# Antibody side chains at a charged site on a NIPSNAP protein

How does an antibody grip a surface where positive and negative charges lie side by side? This site on a bacterial NIPSNAP family protein spreads across helices, strands and loops, mixing acidic and basic side chains with small nonpolar patches. Covering a charged group strips away its water, so a binder must offer something in return.

The target sequence: MVRCRAAQHAARQRESPPGGEHTMIYELRIYDAEPGKLSGLNRRFNDHTMNLFARYGIKVVGFWENVDSEDGQLIYICEFADQDAMDVAWDAFRADPDWQAAKAASERDGELVANITSIVMTTTPYAPDQ

The starting antibody Fv: VH: QVQLVQSGAEVKKPGASVKVSCKGSGYNMIGDKIHWVRQAPGQRLEWIGEIKMSTGKTKYNQKFKGRVTLTVDISASTAYMELSSLRSEDTAVYYCAREGIELPWDIWGQGTLVTVSS VL: DVVMTQSPLSLPVTPGEPASISCRSSQSLLNSNGSNALNWYLQKPGQSPQLLIYGAAFRKSGVPDRFSGSGSGTDFTLKISRVEAEDVGVYYCMQYFEPPYTFGQGTKVEIK

Computed backbone of the complex, before any changes:
Amino acid sequence: MVRCRAAQHAARQRESPPGGEHTMIYELRIYDAEPGKLSGLNRRFNDHTMNLFARYGIKVVGFWENVDSEDGQLIYICEFADQDAMDVAWDAFRADPDWQAAKAASERDGELVANITSIVMTTTPYAPDQ
Amino acid sequence: QVQLVQSGAEVKKPGASVKVSCKGSGYNMIGDKIHWVRQAPGQRLEWIGEIKMSTGKTKYNQKFKGRVTLTVDISASTAYMELSSLRSEDTAVYYCAREGIELPWDIWGQGTLVTVSS
Amino acid sequence: DVVMTQSPLSLPVTPGEPASISCRSSQSLLNSNGSNALNWYLQKPGQSPQLLIYGAAFRKSGVPDRFSGSGSGTDFTLKISRVEAEDVGVYYCMQYFEPPYTFGQGTKVEIK
């Protein structure tokens, strides 16, 4: 990564946004926790999922919780070079035996996640910096 | 609740085509691969092919290549399987199954009985 | 194609007794990362298959702990430590190592 630029968004200077050729894609993920399971979901991410994301090059832009959700939502955005990179990374993550073990262990007393929403996105032209 | 809901049973004559739908209910399928599998009476389950919802990219079992077409409608959260040139041997229950975000092959549709008879 | 062979094909059991189902693949299902690309399913009468065990050994959430999976490479086993009436149906192993993805013949478990 690279950083943000101050004002002068027109960026009279040359900063990497490889011009109009690159279109990084982003994936918004919204995890709806099962009732009472948000803390376990966060713990699994902290103890296992983040390391596995690093193993497979799944770059997270940020993690958030919805402050108003009834049972809790964990929200995060991933960045990929393109759709093929995204598919390869998730296929490898899903098949990883450490992931499979972590999921089975954490869900011994019920699933942590009721639903996952996935939305694939591209950057708009007015987005700051990136 | 998260589930895959398939279209209803079909009765077809030999030589016709059938199109079965598989809709994600209670969630958005965009991140899934959808597999299609059939089970003829008394026979083992048989993989037909798969489609990636986000890209429409397919893989087919060579046994069905040329007769099967898998498609998606992303906005409707629905995958389709079309099987052409039907024969009596194609009588089976057809299932969709997802390779979901977290686990391979974790949720299956309820099945669609396709009966091919003259 | 990877051939999946189950035994026995029919398994009458007395409630409360253990049951064991073998699944053998014609080639190794062990990925380089150490995972085995094998799932076990139960298909109850009139229903679609439901996932019991993924990755050869991991129970899906909600599956009772009397079910366990073991094995690696080419030889896999599903065990039910104490069979209950609700466990009747046809059990399948499935490989997802490489297409075409293939299933075993099924093992019909029934109460005798």
């Amino acid at each position: 990564m690279v950083r943000c630029r101050a004002a002068q968004h027109a960026a009279r200077q040359r900063e990497s946004p490889p011009g109009g050729e690159h279109t990084m894609i982003y994936e918004l993920r919204i995890y709806d926790a099962e009732p009472g399971k948000l803390s376990g979901l966060n713990r699994r991410f902290n103890d296992h999922t983040m390391n596995l994301f690093a193993r497979y090059g799944i770059k997270v832009v940020g993690f958030w919780e919805n402050v108003d959700s009834e049972d809790g939502q964990l929200i995060y955005i991933c960045e990929f070079a393109d759709q093929d990179a995204m598919d390869v990374a998730w296929d490898a993550f899903r098949a990883d035996p450490d992931w499979q073990a972590a999921k089975a262990a954490s869900e011994r007393d019920g699933e942590l996640v009721a639903n996952i929403t996935s939305i694939v996105m591209t950057t708009t032209p007015y987005a700051p910096d990136q | 609740q998260v589930q895959l809901v398939q279209s209803g049973a079909e009765v077809k004559k030999p030589g016709a085509s059938v199109k079965v739908s598989c809709k994600g209910s209670g969630y958005n399928m965009i991140g899934d691969k959808i597999h299609w599998v059939r089970q003829a009476p008394g026979q083992r389950l048989e993989w037909i092919g798969e489609i990636k919802m986000s890209t429409g990219k397919t893989k087919y079992n060579q046994k069905f290549k040329g007769r099967v077409t898998l498609t998606v409608d992303i906005s409707a959260s629905t995958a389709y399987m079309e099987l052409s040139s039907l024969r009596s041997e194609d009588t089976a229950v057809y299932y969709c199954a997802r390779e979901g975000i977290e686990l391979p092959w974790d949720i299956w549709g309820q099945g669609t009985l396709v009966t091919v008879s003259s | 194609d990877v051939v999946m062979t189950q035994s026995p094909l029919s398994l009458p059991v007395t409630p409360g007794e253990p049951a064991s189902i073998s699944c053998r693949s014609s080639q190794s299902l062990l990925n380089s990362n150490g995972s085995n690309a094998l799932n076990w399913y139960l298909q109850k009468p009139g229903q679609s298959p439901q996932l019991l065990i993924y990755g050869a050994a991991f129970r899906k959430s909600g599956v009772p702990d009397r079910f366990s999976g073991s094995g690696s490479g080419t030889d896999f086993t599903l065990k039910i430590s104490r069979v209950e009436a609700e466990d009747v149906g046809v059990y399948y192993c499935m490989q997802y190592f490489e297409p075409p993805y293939t299933f075993g013949q099924g093992t019909k478990v029934e109460i005798k």

Numbering runs sequentially along each chain. All structures and outcomes here are computed, and experiments might show something different. Each candidate is ranked against the parent sequence, meaning the best design up to that point.

## 1. Heavy-chain S54D

Q: Heavy-chain S54, in CDR-H2, hydrogen-bonds to target Q83. What happens when S54D puts a negative charge there?

A: Predicted binding is weaker, and serine stays. The aspartate cannot be placed reliably, but it may be repelled by nearby target D87.

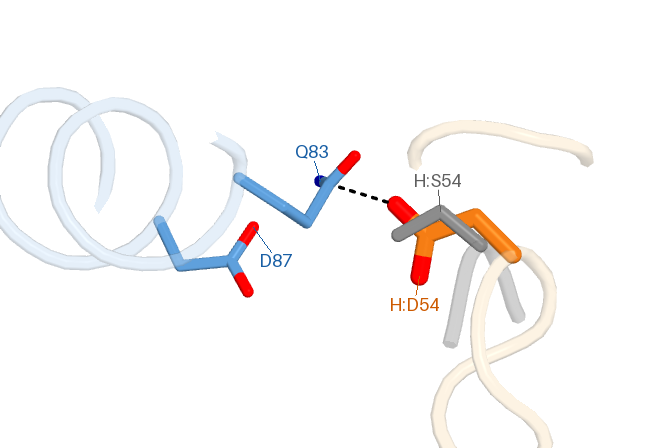
Heavy-chain S54D beside target Q83 and D87, with the old side chain gray, the new one orange and target residues blue. Each close-up shows one of several predicted models, with close polar atoms joined by dashes; a bond that most other predictions lack is treated as absent in the text.

## 2. Light-chain S35T

Q: In CDR-L1, light-chain S35 hydrogen-bonds to the backbone of target A95 and rests against target P97. S35T keeps the hydroxyl and adds a methyl group. Does that matter?

A: It does: predicted binding is far weaker, so the mutation is dropped. No dependable pose emerges, though the space plausibly has no room for a branched side chain.

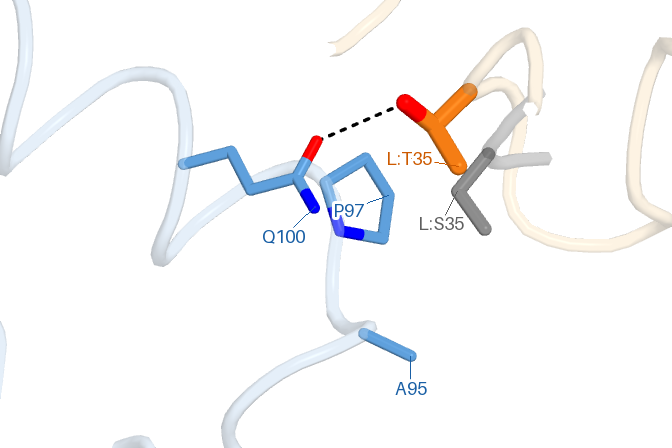
Light-chain S35T with target A95, P97 and Q100.

## 3. Heavy-chain I101W with light-chain G34Y and Y54D

Q: Heavy-chain I101, in CDR-H3, lies against target R29 and I116 and makes a backbone hydrogen bond to R94. Light-chain G34, in CDR-L1, grazes target P97. Light-chain Y54, in the framework, leans on target Q100 and hydrogen-bonds to the backbone of Q100 and A104. What do I101W, G34Y and Y54D do together?

A: They make predicted binding much weaker, and none is kept. The pose is uncertain. Added bulk or the lost tyrosine contacts could be responsible, but no single mutation can be blamed.

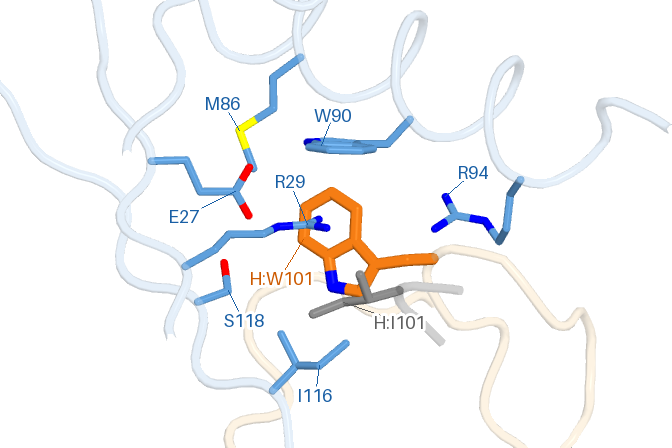
Heavy-chain I101W, laid onto the earlier design's pose, among target residues including R29, W90, R94 and I116.

## 4. Light-chain S35I

Q: Light-chain S35I replaces the serine touching target A95 and P97 with a hydrocarbon side chain. Can nonpolar packing stand in for a hydrogen bond?

A: Here predicted binding is far weaker, and serine remains. There is no trustworthy structure, but isoleucine and threonine both branch close to the backbone, which suggests crowding as their shared problem.

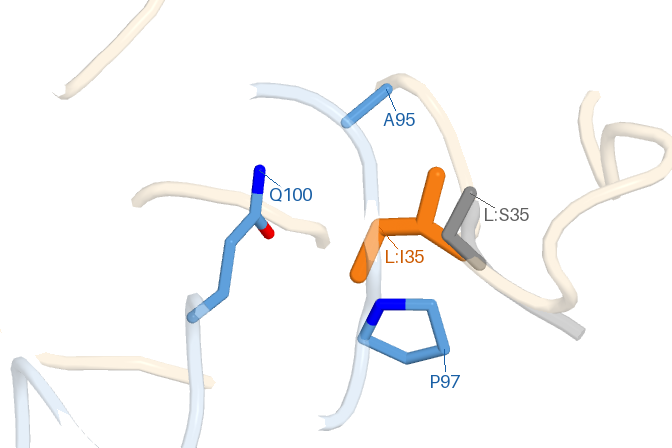
Light-chain S35I near target A95, P97 and Q100.

## 5. Heavy-chain E102V

Q: Heavy-chain E102, in CDR-H3, forms salt bridges with target R44 and K103 and a backbone hydrogen bond to W99. It also presses against target W99, K103 and I116, close to the like charge of E107. How does E102V fare?

A: The result is much weaker predicted binding, leaving the parent sequence unchanged. Valine's placement is unresolved, but it can form no salt bridges and probably leaves the target's positive charges unsatisfied.

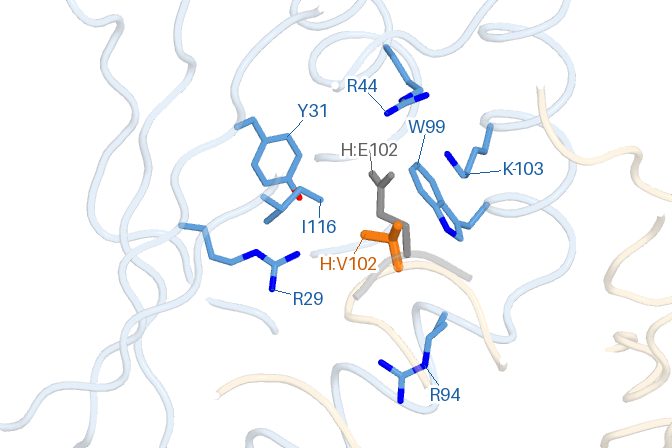
Heavy-chain E102V among target residues including R44, W99, K103 and I116.

## 6. Light-chain Y54A

Q: Light-chain Y54 meets target Q100 and A104 from the framework. What follows when Y54A trims it to a methyl group?

A: Binding is predicted to be weaker, so tyrosine is retained. Although the new arrangement is unclear, losing both the ring's packing and the hydroxyl's hydrogen bonding is the likely cost.

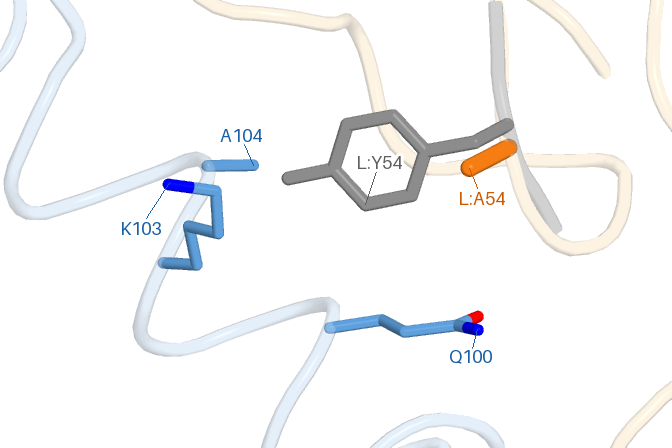
Light-chain Y54A with target Q100, K103 and A104.

## 7. Heavy-chain I30S

Q: Heavy-chain I30, in CDR-H1, sits against S118 on a target strand. What does the smaller, polar side chain of I30S do?

A: Predicted binding is about the same, and the parent sequence stands. Serine makes no lasting target contact, so the isoleucine's packing apparently contributes little.

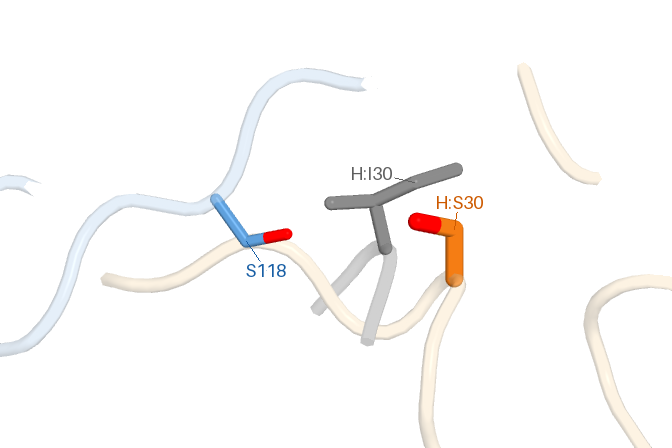
Heavy-chain I30S beside target S118.

## 8. Light-chain G55R

Q: Light-chain G55, in CDR-L2, only brushes target Q100. What if G55R supplies a long, positive side chain?

A: Predicted binding becomes far weaker, and glycine stays. With no reliable pose, the cause is a guess: arginine may crowd the target helix or meet repulsion from target R94.

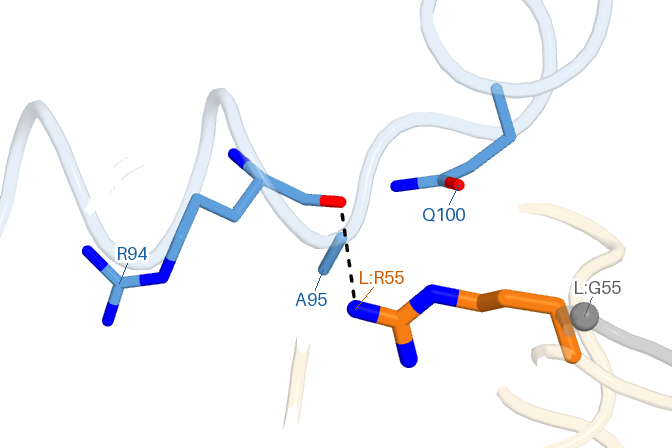
Light-chain G55R with target R94, A95 and Q100.

## 9. Heavy-chain K33R

Q: In CDR-H1, heavy-chain K33 forms a salt bridge with target D91. K33R preserves the charge. Does anything change?

A: Yes, predicted binding is stronger, and K33R enters the parent sequence. Arginine keeps the salt bridge while coming near the like charge of target R94. Its broad guanidinium group may pair better with the carboxylate, though the contacts alone do not explain the gain.

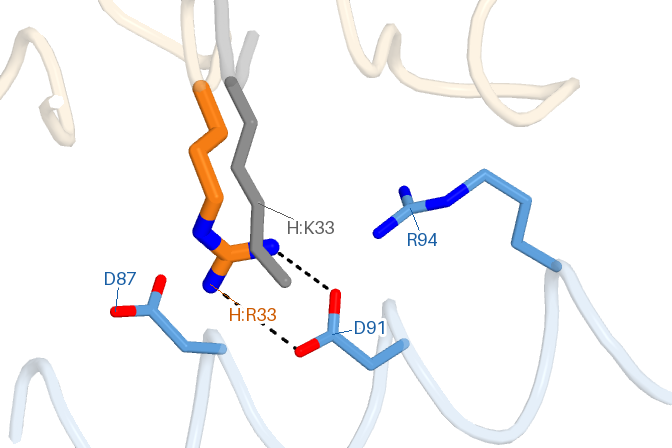
Heavy-chain K33R with target D87, D91 and R94.

## 10. Heavy-chain S54R

Q: In this parent sequence, heavy-chain S54 makes only glancing contact with target Q83. What comes of S54R?

A: Predicted binding is far stronger, and the mutation is carried forward. Arginine hydrogen-bonds to target S118 and lies against V120, while heavy-chain I101 loses its packing with target R29. The gain probably comes from reaching the strand. Positive charge may help too, given aspartate's result here.

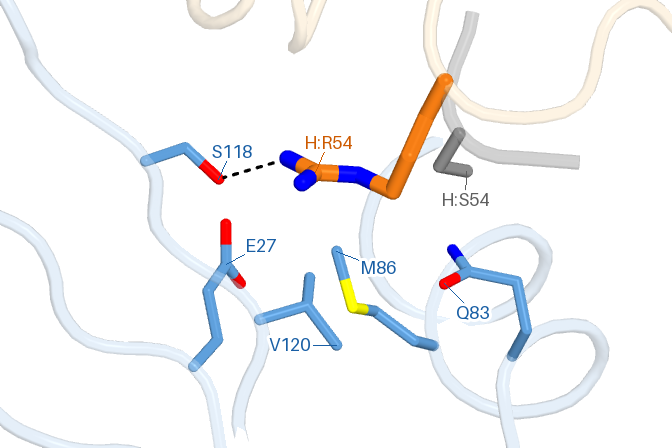
Heavy-chain S54R with target E27, Q83, M86, S118 and V120.

## 11. Light-chain F58Y

Q: Light-chain F58, in CDR-L2, covers target Q100, A101 and A104. What is the effect of adding a hydroxyl through F58Y?

A: Predicted binding is essentially unchanged, so phenylalanine remains. Tyrosine covers the same helical patch, suggesting that the ring does the work.

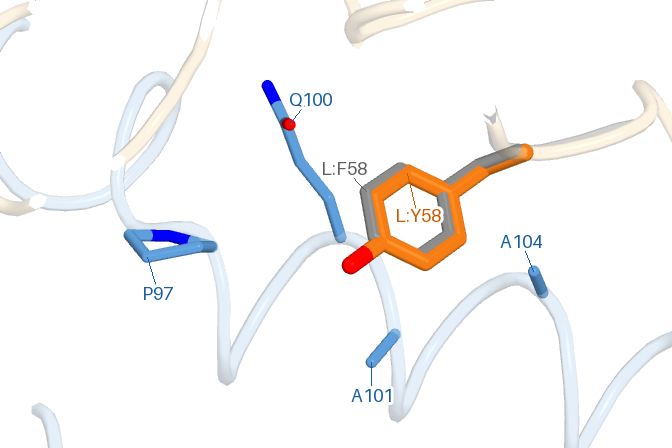
Light-chain F58Y with target P97, Q100, A101 and A104.

## 12. Heavy-chain E102Q

Q: Heavy-chain E102 pairs with target R44 and K103. E102Q keeps its shape without its charge. Is shape enough?

A: Predicted binding is weaker, and glutamate stays. Glutamine retains the packing and the backbone hydrogen bond, but the salt bridges give way to a hydrogen bond with target K103. Heavy-chain I101 also loses its backbone bond to target R94. Alongside valine's larger penalty, this suggests that both shape and charge count.

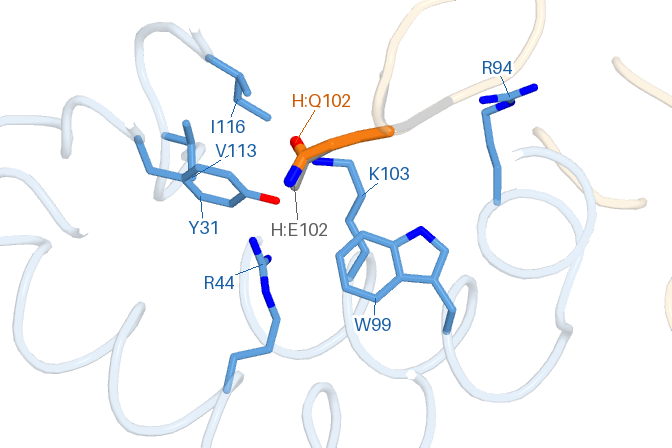
Heavy-chain E102Q among target residues including R44, W99, K103 and I116.

## 13. Heavy-chain R54Q

Q: Heavy-chain R54 engages target S118 and V120. How does R54Q, with a shorter, neutral hydrogen-bonding side chain, compare?

A: Its predicted binding is much weaker, so arginine is kept. Glutamine merely skims target Q83, M86, S118 and V120, although heavy-chain I30 gains packing against S118. This position seems to reward arginine's reach, its charge, or both.

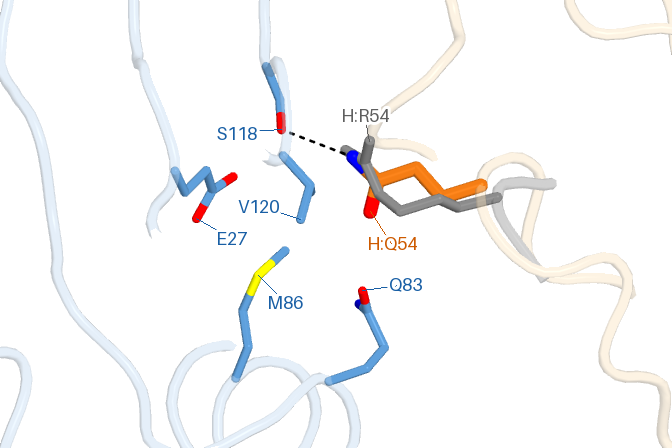
Heavy-chain R54Q with target E27, Q83, M86, S118 and V120.

## 14. Heavy-chain Y27T

Q: Heavy-chain Y27, in CDR-H1, lightly touches target N115. What does Y27T bring?

A: It brings weaker predicted binding and is set aside. Threonine gains a hydrogen bond to target N115, so the contacts do not account for the loss. Perhaps the tyrosine ring supports the antibody's own loop.

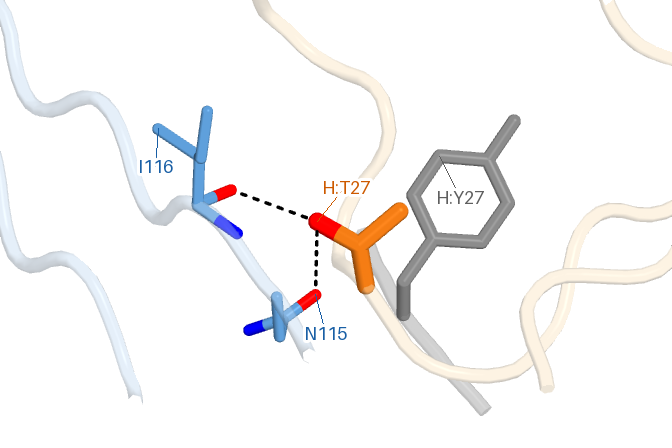
Heavy-chain Y27T beside target N115 and I116.

## 15. Heavy-chain I101P with light-chain N33R and S35G

Q: Heavy-chain I101 touches target I116 and makes a backbone hydrogen bond to R94. In CDR-L1, light-chain N33 grazes target Y56, A92, A95, D96 and P97, while light-chain S35 bonds to the A95 backbone and rests on P97. How do I101P, N33R and S35G act together?

A: Predicted binding is stronger, and all three are kept. Heavy-chain P101 still meets target I116 but lacks the backbone bond. Light-chain R33 lies against target R55 and P97 despite R55's like charge, and light-chain G35 just brushes P97. Elsewhere, light-chain N31 gains a hydrogen bond to the target A95 backbone, and heavy-chain E99 loses its salt bridge with target R94.

Proline may stiffen CDR-H3, and glycine may leave room where branched residues seem to crowd, but no mutation can be credited individually.

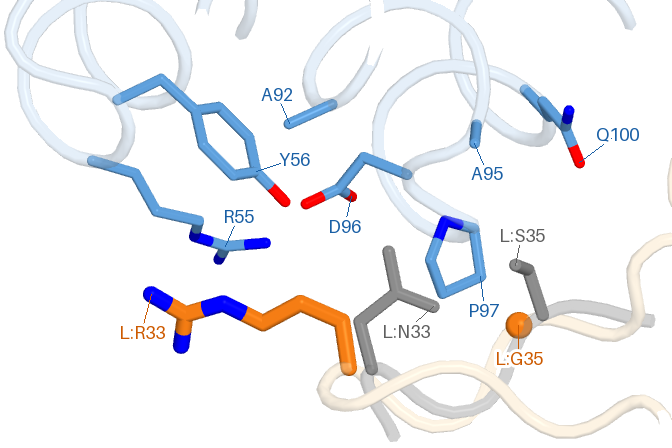
Light-chain N33R and S35G among target residues including R55, A95 and P97.

## The best design

Candidate 15 is the best of the series, with far stronger predicted binding than the start. It carries heavy-chain K33R, S54R and I101P, plus light-chain N33R and S35G.

Its sequence: VH: QVQLVQSGAEVKKPGASVKVSCKGSGYNMIGDRIHWVRQAPGQRLEWIGEIKMRTGKTKYNQKFKGRVTLTVDISASTAYMELSSLRSEDTAVYYCAREGPELPWDIWGQGTLVTVSS VL: DVVMTQSPLSLPVTPGEPASISCRSSQSLLNSRGGNALNWYLQKPGQSPQLLIYGAAFRKSGVPDRFSGSGSGTDFTLKISRVEAEDVGVYYCMQYFEPPYTFGQGTKVEIK

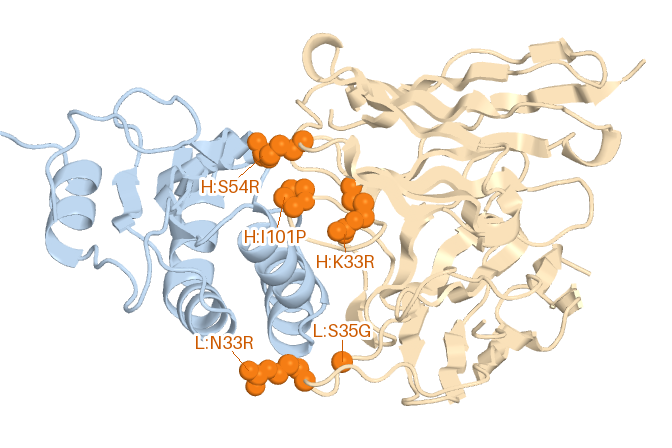
The final complex, with the target pale blue, the binder pale orange and side chains that differ from the start as orange spheres.

## What this target wants

On the heavy chain, the predictions favor charges matched to their local surroundings: glutamate at 102 for target R44 and K103, and arginine at 33 for target D91. They also favor arginine at 54, reaching target S118 and V120. Heavy-chain K52 pairs with target D87, though no candidate tests it.

On the light chain, they favor aromatic rings along the target helix from Q100 to A104, with tyrosine at 54 and either phenylalanine or tyrosine at 58. Light-chain positions 35 and 55 appear to need small residues. Light-chain R33 and G35 and heavy-chain P101 are supported only as a set.

The predictions argue against branching at light-chain 35, arginine at light-chain 55, a neutral residue at heavy-chain 102, and a shorter neutral or acidic residue at heavy-chain 54. They also favor keeping heavy-chain Y27, a reminder that a residue with little target contact is not necessarily free to change.